# Fitting a nanobody to a charged helical surface

Helices that expose acidic and basic side chains among their nonpolar ones pose a chemical problem: a binder must cover the greasy patches while accommodating charges that are comfortable in water. The target here, a coiled coil domain-containing protein from Alcanivorax, offers such a surface to a nanobody.

Target sequence: MSEKKDFIESLRQKLEDWDYQRDRLAARISDLSQEWREEAEEKLADFKEERKELEAKLEVLESRTEDAWQDIKDGIELAWDGLKTGLLAARSEFEDKDK

Starting nanobody: EVQLVESGGRLVRTGGSLRLSCAASGRTDSDQVMGWFRQAPGKEREVVAAISWHLGVTWHADFVKGRFTISRDNAKNTVYLQMNSLKPEDTAVYYCAAFDSDGKDDDSYYWGQGTQVTVSS

The predicted pose of the binder on its target:
């Protein structure tokens, strides 16, 4: 049983839910005033880039055949921490202001 | 499953500093995100700052930029909010929160009881 395989599977499930919550937030943004919508769209664009970068790191990890994959794992964990913290903040900022 | 207890709120003068603490007990998940929220009388609760439990990635709201700093001490299961250059507008009940970032259930938020911060002119 591979520790790497378990890490990848766990993270993939978390990212699936993160993607769902991001899409749910995006659907609510259309109901905001124009000024708030512009700010929210900027944050969503940042999430898109950060998510893309995390996916690229996961692809590198999946292709790695060496025992020393900890540095890639550390980079992935940092990126994931950023995605989950950013989405929570965005949800709290915009969902609490929804009328 | 997790219990949060805030402390450190008190009366301070404009320009003063204050450090809030949030002690977590019970089972904590290293994948959690912790946050500080505040609610002033007659206003909606708003997010102040957030921090990831595992690697300590932080986020701060624009209205506290440069004045407040969130941090954590994993050995003590404690999250802090350092508040500097306090203004009367910062007067509020401050709440600590924890939430599960896997997001399968939107109701996975844990809240403390709150601690009162009052900033006098």
């Amino acid at each position: 049983m591979s520790e790497k395989k378990d890490f990848i599977e766990s993270l993939r499930q978390k990212l699936e839910d993160w993607d769902y919550q991001r899409d749910r937030l995006a659907a609510r943004i259309s109901d905001l005033s124009q000024e708030w919508r512009e700010e929210a769209e900027e944050k969503l664009a940042d999430f898109k880039e950060e998510r893309k970068e995390l996916e690229a790191k996961l692809e590198v990890l999946e292709s790695r055949t060496e025992d020393a994959w900890q540095d890639i794992k550390d980079g992935i964990e940092l990126a994931w921490d950023g995605l989950k913290t950013g989405l929570l903040a965005a949800r709290s900022e915009f969902e609490d202001k929804d009328k | 499953e997790v219990q949060l207890v805030e402390s450190g709120g008190r009366l301070v003068r404009t320009g003063g500093s204050l450090r809030l603490s949030c002690a977590a007990s019970g089972r904590t998940d290293s994948d959690q995100v912790m946050g500080w929220f505040r609610q002033a009388p007659g206003k909606e609760r708003e997010v102040v700052a957030a921090i990831s439990w595992h690697l300590g990635v932080t986020w701060h709201a624009d209205f506290v930029k440069g004045r407040f700093t969130i941090s954590r001490d994993n050995a003590k299961n404690t999250v802090y909010l350092q508040m500097n250059s306090l203004k009367p507008e910062d007067t509020a009940v401050y709440y600590c929160a924890a939430f599960d970032s896997d997001g399968k259930d939107d109701d996975s938020y844990y809240w403390g009881q709150g601690t009162q911060v009052t900033v006098s002119s």

All structures and binding effects below are computed, and only experiments could confirm them. Numbering runs sequentially along each chain rather than following an antibody scheme, and CDR1, CDR2 and CDR3 are the nanobody's binding loops. Each variant is built on and compared with the reference, the best design so far, beginning with the starting nanobody.

## CDR3 and the neighbouring loops

Does Ser101Leu, in CDR3, weaken predicted binding?

Result: No, it strengthens it. Serine only grazes the target's Asp17, Trp80 and Lys84, whereas leucine rests against target Gln21, Lys84 and Leu88. The longer side chain plausibly reaches surface that serine leaves uncovered. This variant becomes the reference.

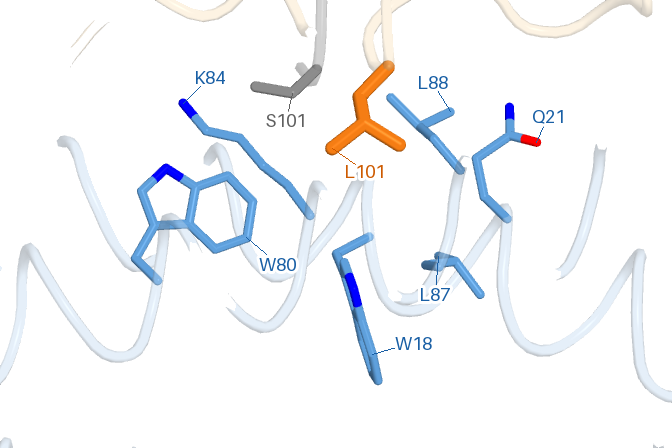
Ser101Leu is shown with the old side chain gray, the new one orange and target residues, including Gln21, Lys84 and Leu88, blue. Throughout, dashed lines are the polar contacts of just the one model drawn; the text goes by what most predictions agree on, which may be fewer bonds.

So if I introduce Ser30Glu + Leu101Lys, does modelled binding go down?

Result: No, it holds steady. CDR1 position 30 skims target Lys84 either way. Lys101 has no lasting contact in place of leucine's packing, and binder Asp106 loses a salt bridge to target Arg24. The contacts do not explain why these losses are tolerated. The reference keeps Ser30 and Leu101.

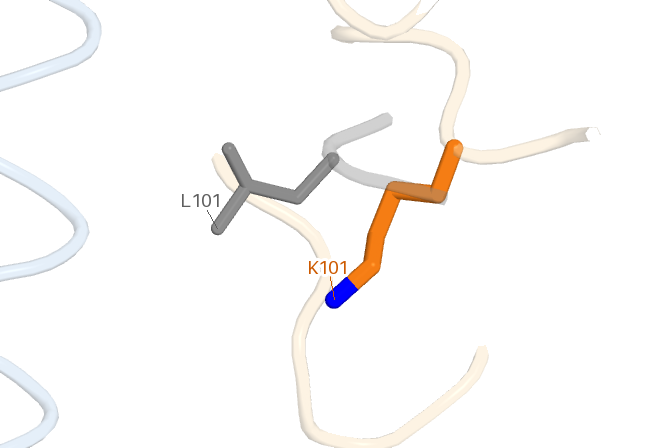
Leu101Lys is shown with the old binder laid onto the new pose and no target residue near enough to draw.

Should I expect Val57Tyr + Tyr109Trp to boost binding?

Result: No, expect a steep decline. In the reference, Val57 of CDR2 lies against target Asp81, while Tyr109 of CDR3 leans on and hydrogen-bonds to target Arg91. The variant cannot be placed reliably on the target. Both replacements add bulk, so crowding is possible at either position.

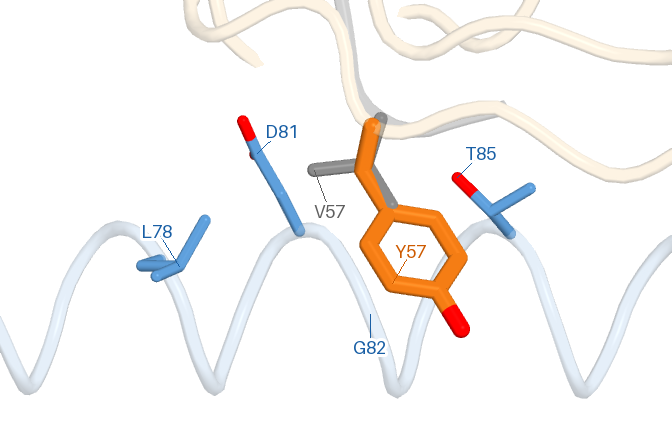
Val57Tyr appears beside target Leu78, Asp81, Gly82 and Thr85.

What is the predicted effect of Phe99Ser on binding?

Result: Neutral. This CDR3 phenylalanine sits against target Leu88, which serine hardly reaches, and binder Leu101 also loses contact with target Gln21. The ring appears dispensable despite its nonpolar partner. The reference is unchanged.

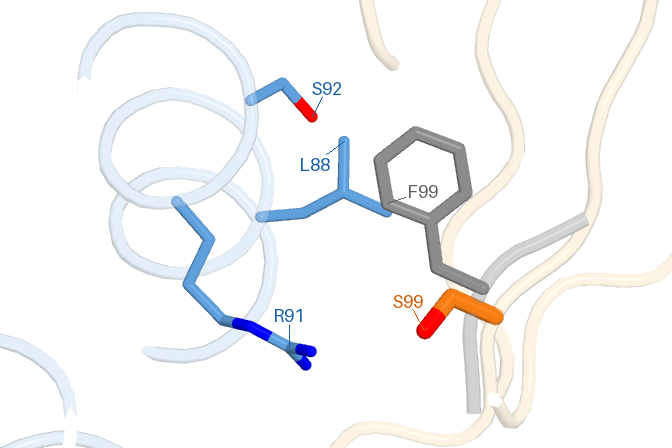
Phe99Ser appears with target Leu88, Arg91 and Ser92.

Does Ser30Asp + Ser108Gln weaken binding?

Result: No, computed binding looks unaffected. Asp30, like serine, only brushes target Lys84 and forms no salt bridge. In CDR3, Gln108 gives up a faint contact with target Arg91. Both positions seem peripheral, and neither replacement is kept.

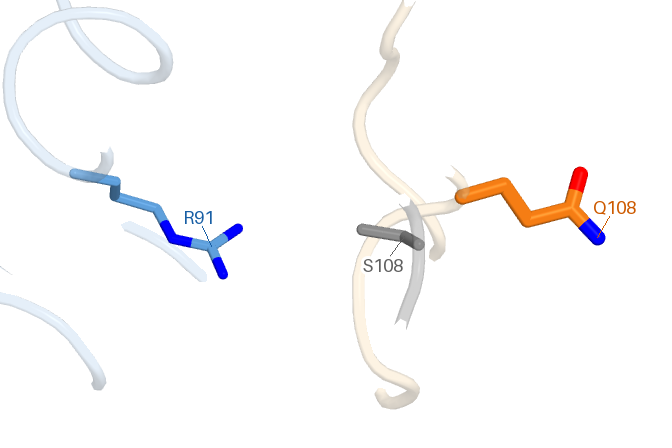
Ser108Gln is drawn with target Arg91.

If I introduce Asp105Gly + Tyr109Phe, both in CDR3, does predicted binding go down?

Result: Yes, it drops. Asp105 has no stable partner, and glycine just grazes target Tyr20. Phe109 lies against target Leu88 and Arg91 but lacks the hydroxyl of tyrosine, and the hydrogen bond to Arg91 disappears.

Elsewhere, binder Phe37 and Phe99 gain packing, while binder Asp31 loses a backbone hydrogen bond with target Lys84 and binder Val47 leaves target Ser92 and Glu93. This suggests a shift across the interface, attributable to neither replacement alone.

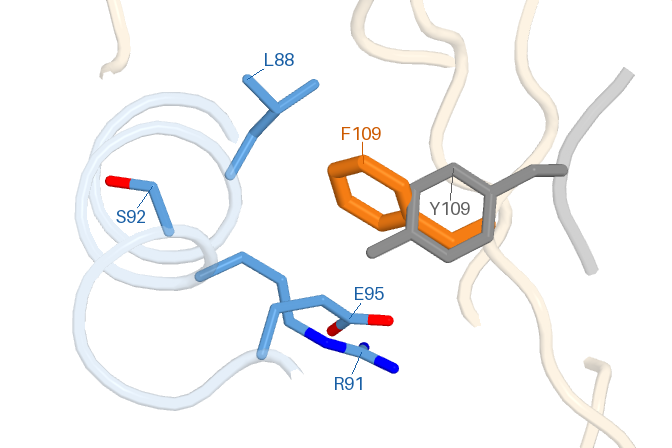
Tyr109Phe is shown among target Leu88, Arg91, Ser92 and Glu95.

## CDR2 and the loops around it

Should I expect Leu55Asp, in CDR2, to boost binding?

Result: No, expect a large decline. Leu55 nestles against the target's Glu77, Leu78 and Asp81, with a backbone hydrogen bond to Asp81. No dependable bound arrangement emerges with aspartate. It probably sacrifices nonpolar packing while bringing a negative charge between two acidic residues.

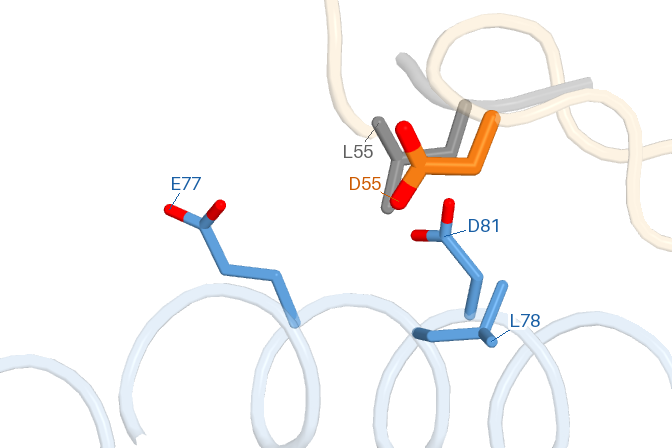
Leu55Asp is drawn with target Glu77, Leu78 and Asp81.

How does Lys104Phe affect modelled binding?

Result: Neutral. This CDR3 lysine rests on target Tyr20, whereas phenylalanine makes only glancing contact with target Gln21. Neither the positive charge nor its packing seems essential, and the reference stands.

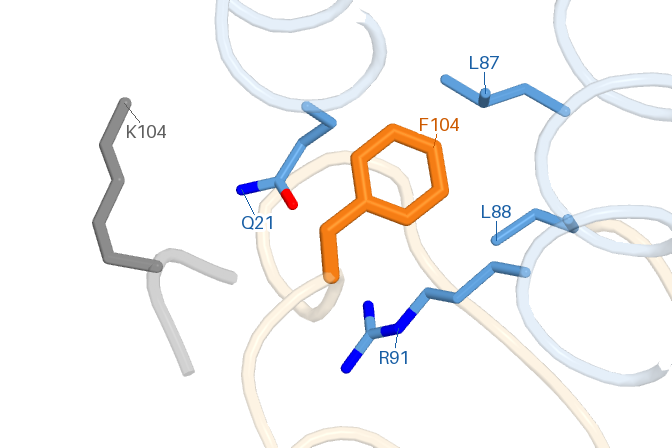
Lys104Phe appears with target Gln21, Leu87, Leu88 and Arg91, the old binder laid onto the new pose.

Does Ser52Asn + Leu55Ile weaken predicted binding?

Result: Yes, severely. Ser52 of CDR2 fits against target Asp81 and hydrogen-bonds to it, while Leu55 covers target Glu77, Leu78 and Asp81. The variant's placement is uncertain. Asparagine is longer than serine and isoleucine branches nearer the backbone than leucine, so either could upset a close fit despite similar chemistry.

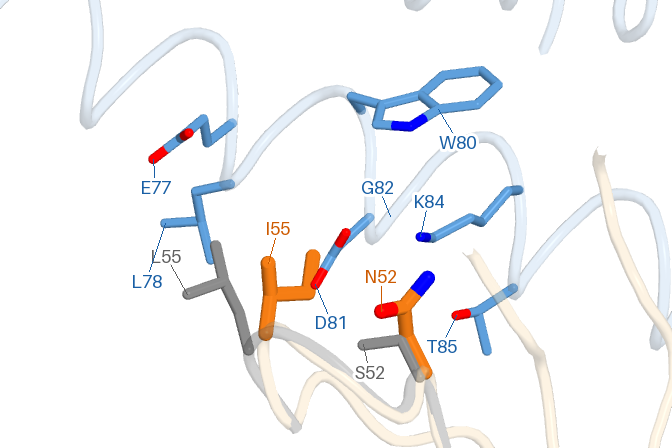
Ser52Asn + Leu55Ile is laid onto the earlier design's pose, near target Glu77, Leu78, Asp81 and Lys84.

So if I introduce Phe99Ser + Tyr109Glu, does computed binding go down?

Result: No, it goes up. Ser99 trades packing against target Leu88 for light contact with Leu88 and Arg91. Glu109 gives up tyrosine's hold on target Arg91 and finds no steady partner. Binder Leu101 gains contact with target Trp18, although binder Asp106 loses its salt bridge to target Arg24 and binder Asp62 nears the like-charged target Glu39.

Because Phe99Ser alone is neutral, the gain points to Tyr109Glu, at least alongside Ser99. Loose attraction to Arg91 or better seating of Leu101 might contribute, but the contacts leave the cause open. This variant becomes the reference.

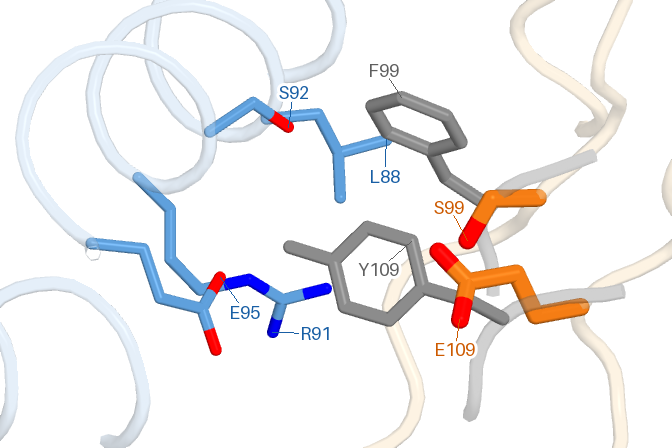
Phe99Ser + Tyr109Glu is shown with target Leu88, Arg91, Ser92 and Glu95.

Should I expect Val33Ala + Ser52Asn to boost binding?

Result: No, expect a sharp decline. Val33 of CDR1 sits against target Lys84, Thr85 and Leu88, and Ser52 hydrogen-bonds to target Asp81. The variant yields no trustworthy complex. Alanine may leave a gap, but Ser52Asn, now shared by two large losses, could be enough by itself.

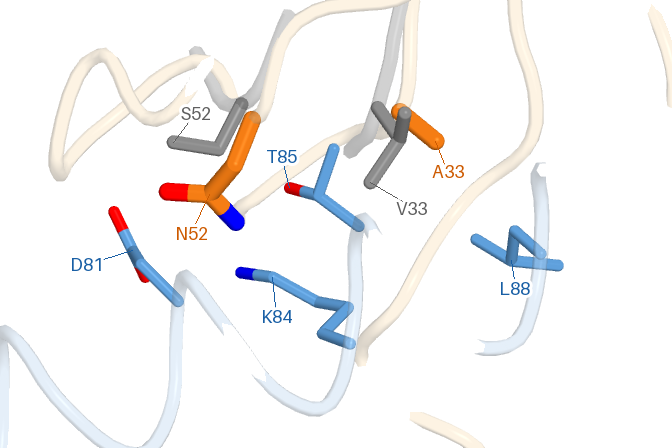
Val33Ala + Ser52Asn is laid onto the earlier design's pose, beside target Asp81, Lys84, Thr85 and Leu88.

What is the expected effect of Ser52Asn + Gly103His on binding?

Result: Negative, and strongly so. In the reference, Ser52 bonds to target Asp81 and Gly103 of CDR3 skims target Tyr20 and Gln21. The variant has no convincing position on the target. Suspicion again falls on Asn52, so little can be concluded about histidine.

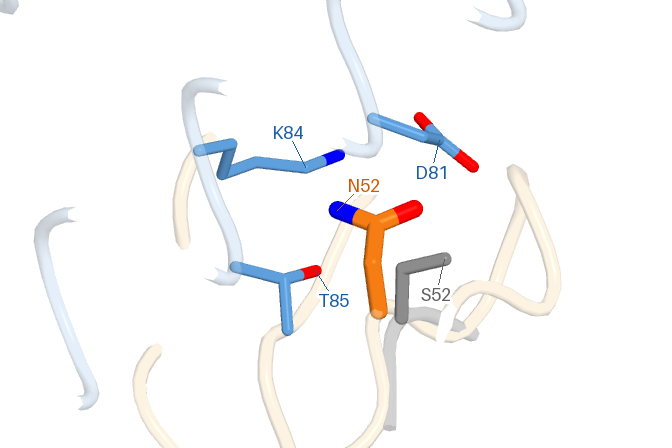
Ser52Asn is overlaid on the earlier design's pose with target Asp81, Lys84 and Thr85.

## The margins of CDR1 and CDR3

Does Asp29Leu + Gly103Asn weaken modelled binding?

Result: No, it strengthens it. CDR1 position 29 has no persistent target contact before or after. Where glycine scarcely meets the target, Asn103 hydrogen-bonds to target Asp17 and Gln21 and lies against Asp17 and Tyr20. An amide can both donate and accept hydrogen bonds, which suits this polar patch and makes Asn103 the likelier contributor, though it is not tested alone.

The gain comes despite binder Asp31 and Asp102 approaching like charges at target Asp81 and Asp17, respectively. Both replacements enter the reference.

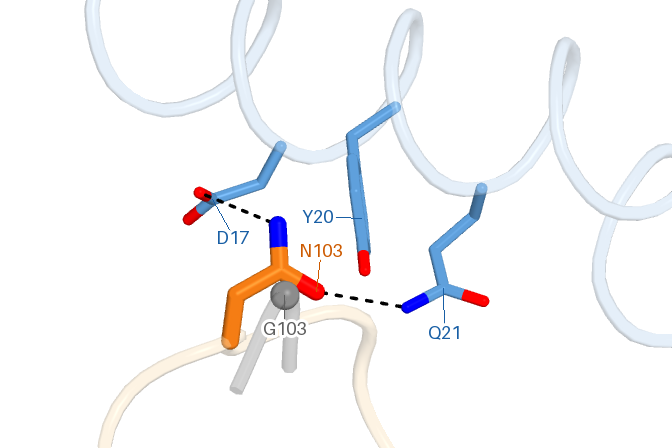
Gly103Asn is drawn with target Asp17, Tyr20 and Gln21.

## CDR2 along the target helix

If I introduce Ser52Lys + Val57Lys, does predicted binding go down?

Result: Yes, it drops steeply. Ser52 and Val57 both press against target Asp81, and with the lysines no reliable binding geometry is found. Positive charges might seem suited to an aspartate, but these long side chains may lack room where short ones already touch it. Their separate effects are unknown.

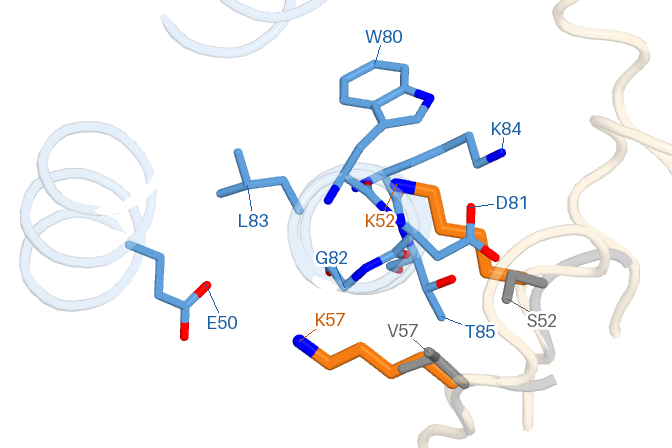
Ser52Lys + Val57Lys is laid onto the earlier design's pose, with target residues including Glu50, Asp81, Lys84 and Thr85.

Should I expect Ser52Thr to boost binding?

Result: No, expect a major decline. Threonine retains a hydroxyl like the one serine offers target Asp81, yet the variant cannot be positioned with confidence. This single replacement isolates position 52 and suggests that even an extra methyl group crowds the site or misdirects the hydrogen bond.

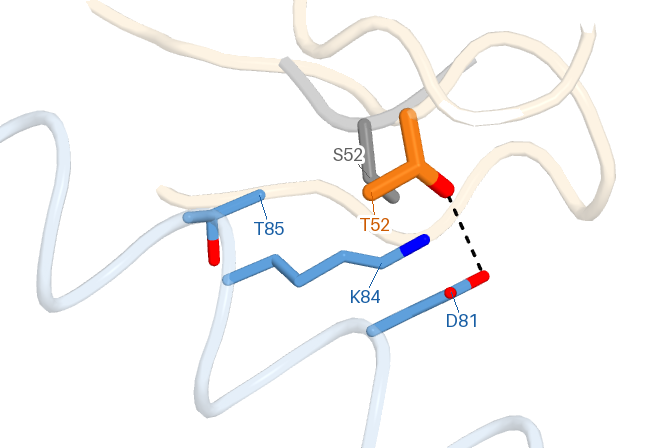
Ser52Thr appears beside target Asp81, Lys84 and Thr85.

What is the computed effect of Trp59Pro on binding?

Result: Negative, by a wide margin. Trp59 spreads over target Ala89 and Glu93, while the proline variant has no well-defined bound position. Proline removes a broad ring and also restricts the backbone, so lost packing, a distorted strand or both could be responsible.

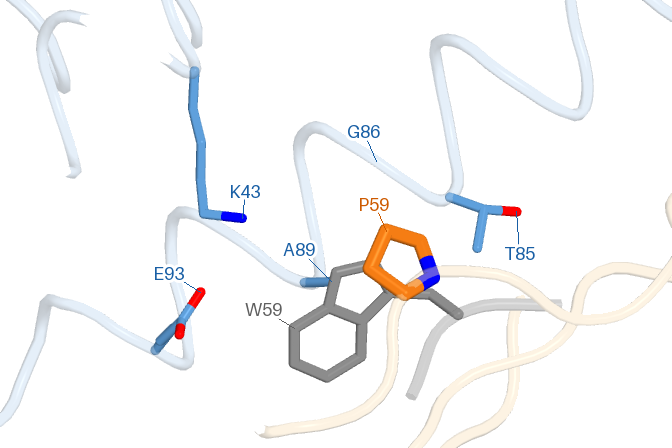
Trp59Pro is overlaid on the earlier design's pose, near target Lys43, Thr85, Ala89 and Glu93.

Does Leu55Tyr weaken predicted binding?

Result: Yes, it does. Tyrosine keeps leucine's contacts with target Glu77, Leu78 and Asp81, including the backbone hydrogen bond, and adds a hydrogen bond to Glu77. These contacts do not account for the decline, though the larger ring may fit less comfortably. The reference retains leucine.

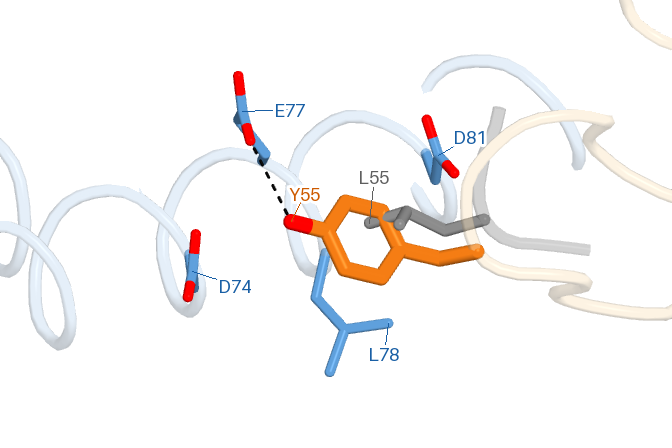
Leu55Tyr is shown with target Asp74, Glu77, Leu78 and Asp81.

## The whole interface

The best design of the series carries Asp29Leu + Phe99Ser + Ser101Leu + Gly103Asn + Tyr109Glu. It is predicted to bind far better than the starting nanobody, and its interface is modelled with confidence.

Final sequence: EVQLVESGGRLVRTGGSLRLSCAASGRTLSDQVMGWFRQAPGKEREVVAAISWHLGVTWHADFVKGRFTISRDNAKNTVYLQMNSLKPEDTAVYYCAASDLDNKDDDSEYWGQGTQVTVSS

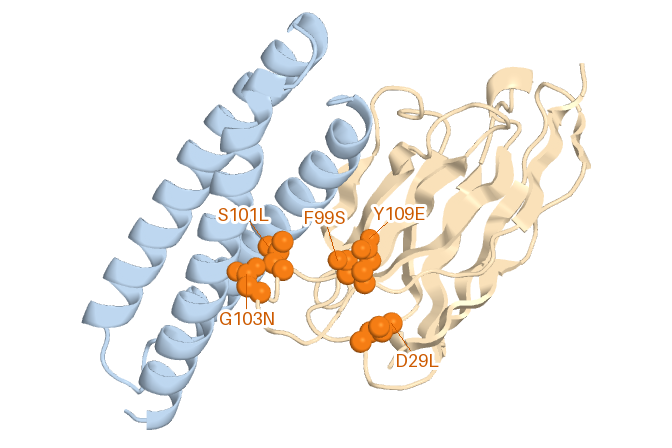
The final complex shows the target in pale blue, the binder in pale orange and the side chains that differ from the start as orange spheres.

The predictions favor a close CDR2 fit around target Asp81: a small hydrogen-bonding serine at binder position 52, an aliphatic leucine at 55 and, on less direct evidence, a compact valine at 57. They also favor the broad ring of Trp59 over target Ala89 and Glu93. In CDR1, Asp31 forms salt bridges with target Lys14 and Lys84, and Val33 covers target Lys84, Thr85 and Leu88, although neither binder residue is varied alone.

In CDR3, the favored combination has leucine at 101 against target Trp18, Leu87 and Leu88, an amide at 103 bonding to target Asp17 and Gln21, and glutamate at 109 alongside serine at 99. This loop seems more forgiving, since the ring at 99 is dispensable and variants with Lys101, Phe104 or Gln108 hold steady.

The predictions argue against enlarging Ser52, placing an acid or a tyrosine at 55, putting proline at 59, or pairing lysines at 52 and 57. Around target Asp81, they appear to favor shape and fit over simply supplying the opposite charge.